User: The target is small ribosomal subunit protein uS15 from Mycoplasmoides gallisepticum: MALSKDKKTEIIKKFQKNDADVGSVFVQVAVLTEEIKLLTEHLLKNKKDFISKRGLYTKVSKRKNLLNYLKQNDLNAYRNLISELELRHS

The starting nanobody is: QVQLVESGGGLVQAGGSLRLSCAASGRTSGIITMGWFRQAPGKERDIVAAIIWDSSSTYYADSVKGRFTISRDNAKNTVYLQMNSLKPEDTAVYYCNALAVGPGGGGILDSWGQGTQVTVSS

The two are predicted to dock like this:
């Protein structure tokens, strides 16, 4: 399930420090989180779908890299995003 | 690699309850989901319930909704399956499963436990 436009806007406004920054890191992480959820649910019912497993790996890796970037460059934003999405990241 | 150890299976009368536990060890930092599948004699292994580790979202097969509850203990990397109102058709070997990022860019890997027998007598 993709995030609604209204939900994306709420996330951007909540985490954005400056109005000019659309918060592409926040939006990308939020979208990836929903895509990971949907793809994971698909894989629970289709364990042999190796194409989807490869797609899941790509999404998880991209999200991890974006979260690492945010952690290094804006720790408060990182912590807020992790809490808002209920993510585990180290 | 994730190692999984199940416990809590056994023999129970219809209408009874059991609680399964699955503890994960090894490379647990990459876990994406944990949950249970079951395999009755002559049937394929089917999803029962799972937790999406990052978001705490849960999934339940229709046949167990309202009767089974999956939960987790964050401190122990452990998931539990509370099985209430058990029926003879719940009789199966229950397998713990973890889906996780593999080492060294190895993609996404499934790990499976050895299974625990649940038998529900009428």

Where do they meet?

Expert: On a mostly helical, lysine-rich face of the target. Binder Ile32 (CDR1) rests on target Leu56, while CDR2 covers target Lys37, Thr40 and Leu44, with binder Asp54 forming a salt bridge to target Arg63. In CDR3, binder Asp110 pairs with target Lys47 and Lys53, and binder Val101 and Ile108 lie against target Tyr57. Numbering is sequential along each chain, not an antibody scheme. All structures and binding changes here come from prediction, not from the lab.

User: Taking that as the parent, what do p.Ser55Tyr, p.Ser57Gln, p.Gly105Ser and p.Ile108Tyr do?

Expert: The design is predicted to bind worse. In CDR2, Tyr55 reaches target Leu67 and Tyr78, and Gln57 trades its hydrogen bond to target Lys37 for bonds to target Thr33 and Arg63. But the pose shifts and the binder's Asp54 salt bridge disappears, which may outweigh those gains.

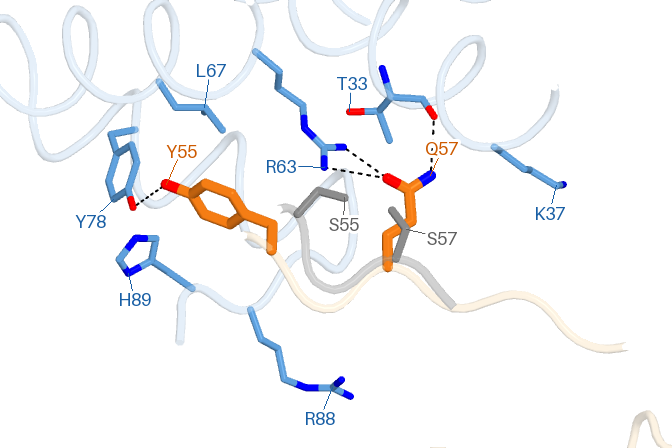
Edits p.Ser55Tyr and p.Ser57Gln near target Lys37, Arg63 and Tyr78, with the old binder laid onto the new pose (old side chains gray, new orange, target blue). Only one of the repeated predictions is pictured each time, with dashes for its possible hydrogen bonds; the text counts only contacts that most of the models share.

User: What about p.Ala50Pro, p.Asp54Gly, p.Tyr59Ala and p.Asp110Pro?

Expert: This is a far poorer predicted binder, with no reliable pose. In the parent, Ala50 and Tyr59 of CDR2 cover target Leu44, and both aspartates form salt bridges. The edits remove both charges and an aromatic ring, and the prolines may strain the backbone.

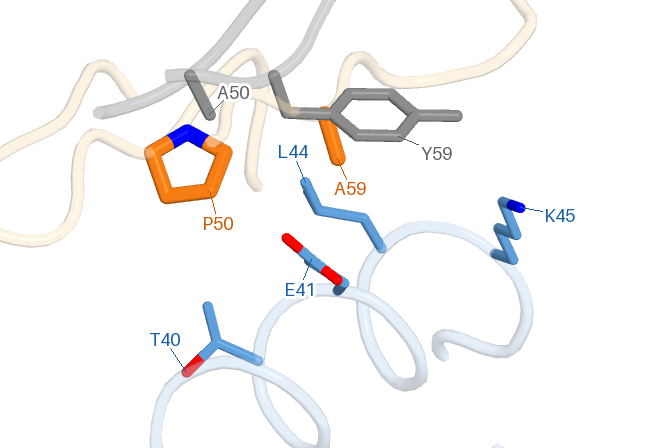
Edits p.Tyr59Ala and p.Ala50Pro near target Leu44 and Lys45.

User: And p.Trp53Tyr, p.Ser57Gly, p.Leu99Phe and p.Gly107Tyr?

Expert: It is predicted to bind worse. Phe99 in CDR3 settles against target Leu43, Lys53 and Leu56, and both tyrosines stay peripheral. However, Gly57 and binder Ile52 lose target Lys37, so a looser CDR2 may be the cost.

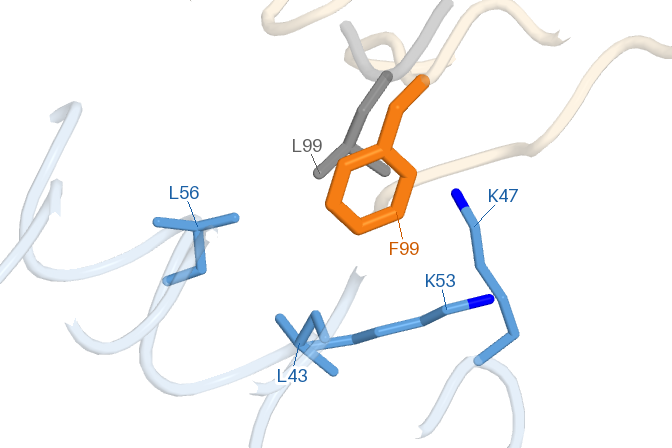
Edit p.Leu99Phe near target Leu43, Lys53 and Leu56.

User: How do p.Asp54Met, p.Ser55Gly, p.Leu99Ala and p.Ile108Leu fare?

Expert: They make a much poorer predicted binder. Met54 lies against target Arg63 but cannot pair with its charge, and Leu108 leaves target Tyr57 for Leu56. Either loss could contribute.

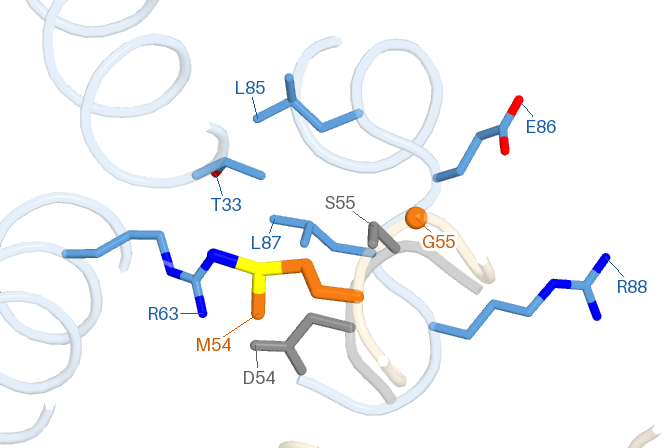
Edits p.Asp54Met and p.Ser55Gly near target Arg63, Glu86 and Leu87.

User: What happens with p.Ser57Phe and p.Tyr59Trp?

Expert: The design is predicted to bind worse. Phe57 still touches target Lys37 but has no hydroxyl to hydrogen-bond with it. Trp59 keeps target Leu44 and Lys45 and adds Glu41, so more contact alone does not seem to help.

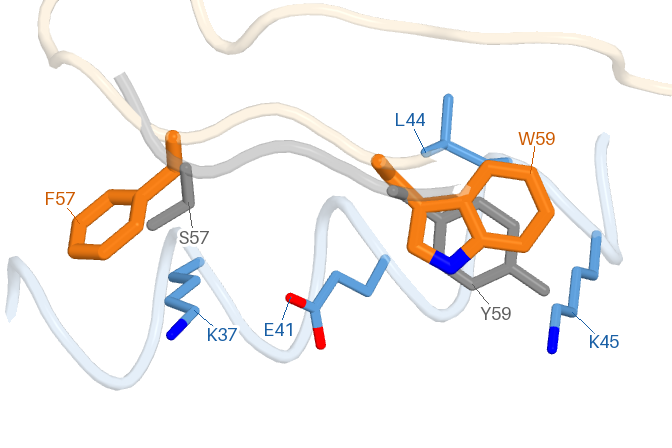
Edits p.Tyr59Trp and p.Ser57Phe near target Lys37, Glu41 and Leu44.

User: And p.Asp54Gly with p.Ile108Ser?

Expert: That is a poorer predicted binder. Gly54 gives up the salt bridge to target Arg63. Ser108 hydrogen-bonds to the backbone of target Lys53 but no longer covers target Tyr57, probably a poor trade.

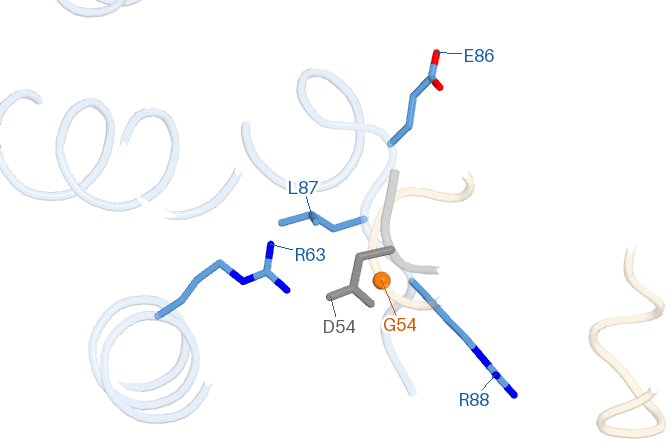
Edit p.Asp54Gly near target Arg63 and Leu87.

User: What about p.Ile32Ala and p.Gly107Ala?

Expert: It is predicted to bind far worse, and no convincing pose emerges. Alanine may be too short to replace Ile32 on target Leu56. Binder Gly107 only grazes target Tyr57 in the parent, though its edit could affect the loop's shape.

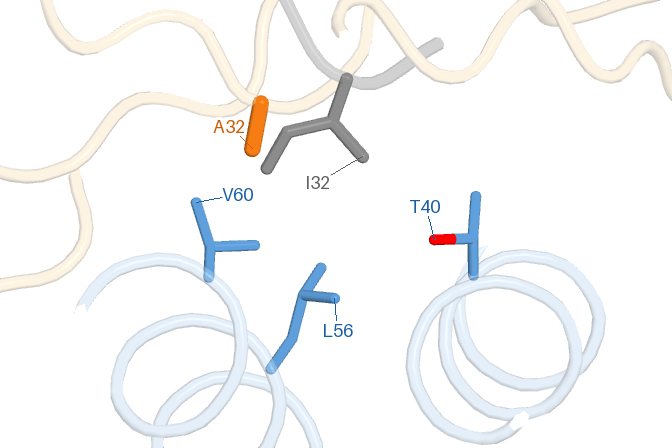
Edit p.Ile32Ala near target Leu56 and Val60.

User: And p.Leu99Met with p.Gly107Thr?

Expert: This is a better predicted binder and becomes the parent. Leu99 only brushed the target, whereas the flexible, unbranched Met99 reaches target Leu43, a plausible hydrophobic gain. Thr107 stays marginal, but the backbone of neighbouring Gly106 now hydrogen-bonds to target Tyr57. Either edit could be responsible.

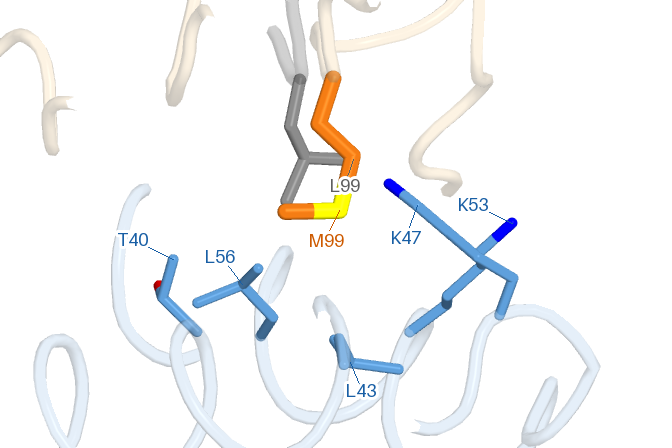
Edit p.Leu99Met near target Thr40, Leu43 and Leu56.

User: From there, what do p.Asp54Tyr, p.Met99Tyr, p.Gly106Tyr and p.Ile108Leu do?

Expert: The design is predicted to bind much worse and has no dependable pose. It loses the charge facing target Arg63, and bulky rings replace the methionine on target Leu43 and the glycine beside target Tyr57, possibly crowding CDR3.

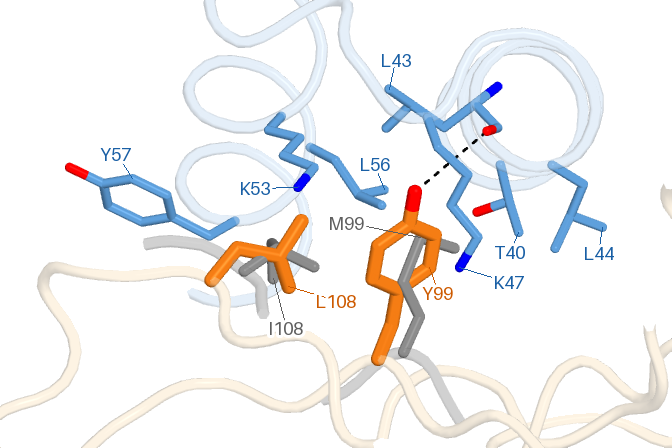
Edits p.Met99Tyr and p.Ile108Leu near target Leu43, Lys53 and Tyr57.

User: How about p.Asp54Arg and p.Asn97Gly?

Expert: That is a far poorer predicted binder, whose placement is uncertain. Arg54 would bring positive charge toward target Arg63 and Arg88, and Gly97 in CDR3 lacks the amide that hydrogen-bonds to target Lys47.

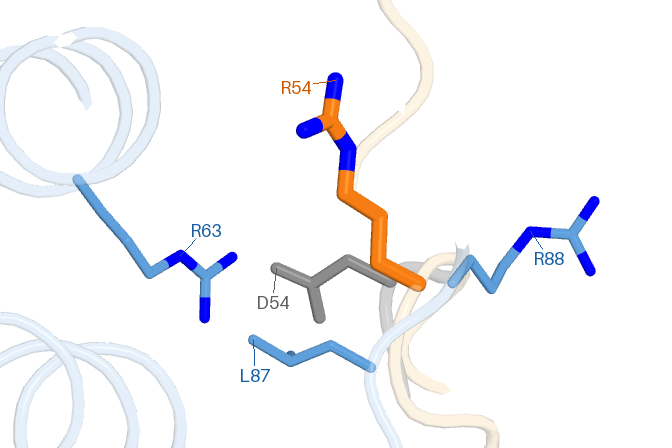
Edit p.Asp54Arg, laid onto the parent's pose, near target Arg63 and Arg88.

User: And p.Ser57Thr, p.Tyr59Ile, p.Gly106Tyr and p.Ile108Gln?

Expert: It is predicted to bind far worse. Contacts thin at every edited position. Thr57 slips from target Lys37, Ile59 loses target Leu44 and Lys45, Tyr106 loses the bond to target Tyr57, and polar Gln108 only skims the surface isoleucine covered.

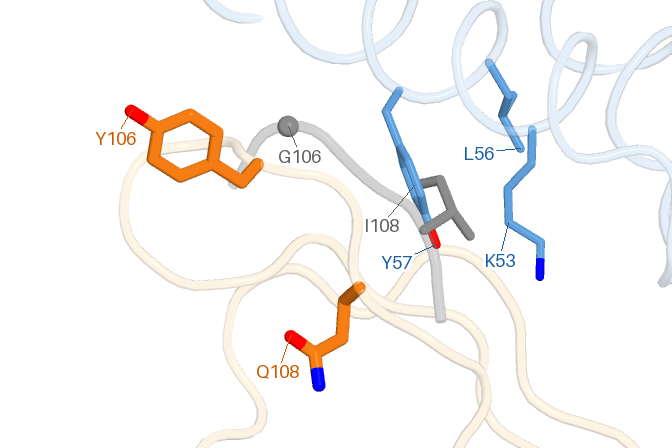
Edits p.Ile108Gln and p.Gly106Tyr near target Lys53, Leu56 and Tyr57.

User: What comes of p.Asp54Pro, p.Ser57Phe, p.Tyr59Phe and p.Asp110Leu?

Expert: A much poorer predicted binder, without a trustworthy pose. Losing the acids that pair with target Arg63, Lys47 and Lys53 is a plausible cause, though the phenylalanines may contribute.

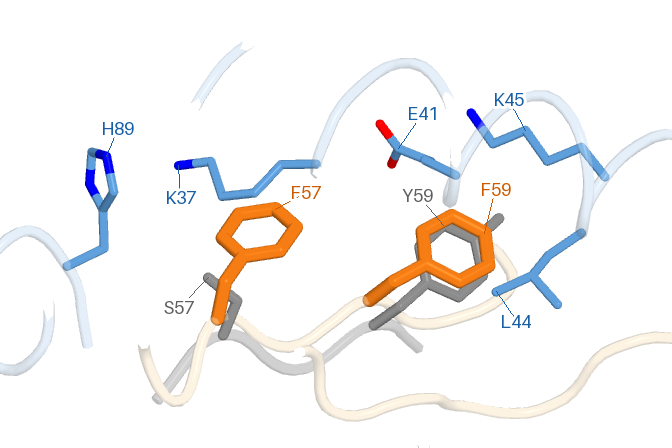
Edits p.Tyr59Phe and p.Ser57Phe near target Lys37, Glu41 and Leu44.

User: What about p.Thr33Val, p.Ile52His, p.Ser56Gly and p.Val101Ile?

Expert: The design is predicted to bind better and becomes the parent. His52 keeps isoleucine's contacts with target Lys37 and Thr40, and its polar ring adds a hydrogen bond to target Glu41. Val33 in CDR1 stays on target Thr40, Ile101 stays on target Tyr57, and Gly56 makes no lasting contact. Binder Ser57 also regains its bond to target Lys37. The hydrogen bonds may explain the gain, but no edit is isolated.

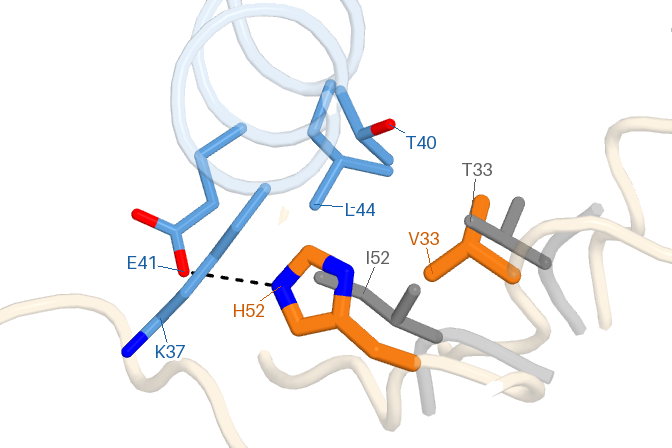
Edits p.Ile52His and p.Thr33Val near target Lys37, Thr40 and Glu41.

User: On that parent, what do p.Val33Ile and p.Asp54Gln do?

Expert: They give a far poorer predicted binder with no settled pose. Neutral Gln54 cannot form the salt bridge to target Arg63, and Ile33 adds bulk that may not fit against target Thr40.

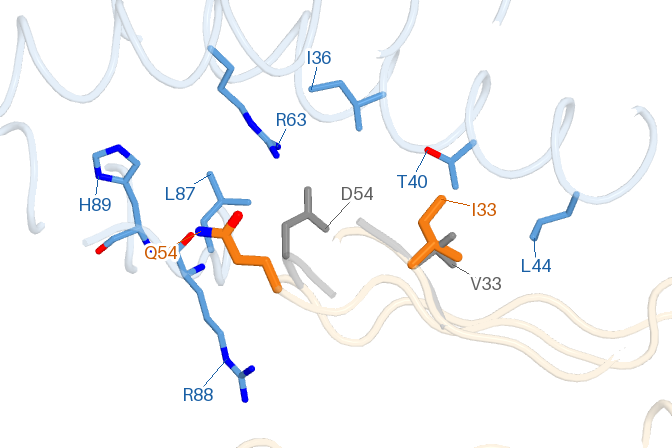
Edits p.Asp54Gln and p.Val33Ile, laid onto the parent's pose, near target Thr40 and Arg63.

User: And p.Val33Met with p.Ser55Arg?

Expert: It is predicted to bind much worse, again without a reliable pose. Met33 may be too long beside target Thr40. Binder Ser55 only grazes target Glu86, and arginine there adds positive charge near a loop that also carries target Arg88.

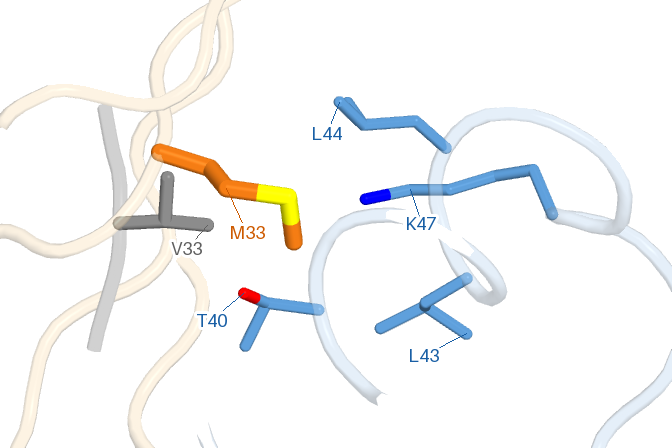
Edit p.Val33Met near target Thr40, Leu43 and Leu44.

User: How do p.His52Phe and p.Ile101Arg fare?

Expert: This is a poorer predicted binder that docks differently. Phe52 cannot hydrogen-bond to target Glu41 and moves to target Leu43 and Lys53. Arg101 leaves target Tyr57 for a salt bridge with Glu41, which apparently does not compensate.

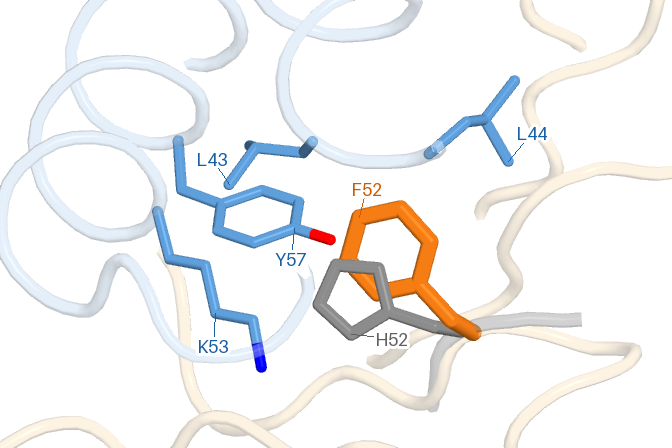
Edit p.His52Phe near target Leu43 and Lys53, with the old binder laid onto the new pose.

User: And p.Val33Ala, p.Asp54Arg, p.Met99Phe and p.Gly106Arg?

Expert: The design is predicted to bind far worse, in a different pose. Ala33 leaves target Thr40, Arg54 loses target Arg63, and Phe99 moves from target Leu43 to Val60. Adding two arginines probably suits this basic surface poorly.

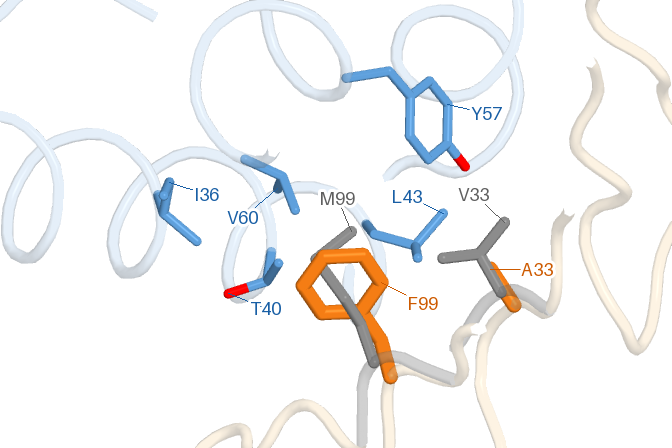
Edits p.Met99Phe and p.Val33Ala near target Thr40, Leu43 and Val60, with the old binder laid onto the new pose.

User: Which design is best overall?

Expert: The one carrying p.Thr33Val, p.Ile52His, p.Ser56Gly, p.Leu99Met, p.Val101Ile and p.Gly107Thr. It is predicted to bind far better than the start, with a confidently modelled interface.

Its sequence is: QVQLVESGGGLVQAGGSLRLSCAASGRTSGIIVMGWFRQAPGKERDIVAAIHWDSGSTYYADSVKGRFTISRDNAKNTVYLQMNSLKPEDTAVYYCNAMAIGPGGGTILDSWGQGTQVTVSS

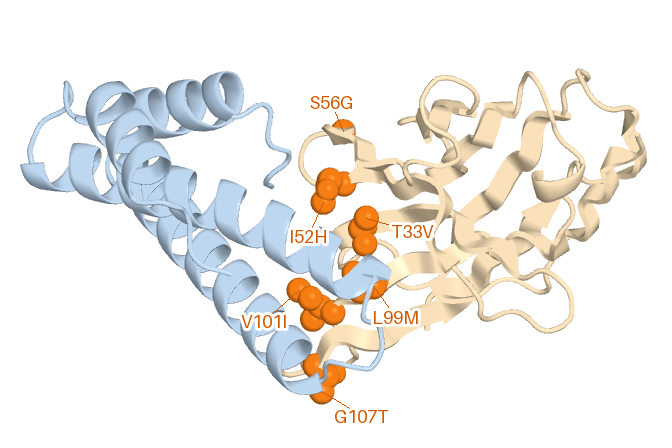
The whole final complex, target pale blue and binder pale orange, with side chains that differ from the start as orange spheres.

User: What does this target want from a binder?

Expert: The predictions favor acids facing its positive charges: binder Asp54 at target Arg63, and binder Asp110 at target Lys47 and Lys53. They also favor hydrogen bonds from binder His52 to target Glu41, binder Ser57 to target Lys37, and binder Asn97 to target Lys47.

Elsewhere they favor moderately sized hydrophobic side chains: binder Ile32 on target Leu56, binder Val33 on target Thr40, binder Met99 on target Leu43, and binder Ile101 and Ile108 on target Tyr57. Tyrosine remains the preferred residue at binder position 59, beside target Glu41.

Because edits always come in groups, each preference is an inference. The predictions argue against removing either aspartate, adding arginines, shrinking Ile32, replacing Ile108, resizing Val33, or placing aromatic rings at binder positions 57, 99 and 106.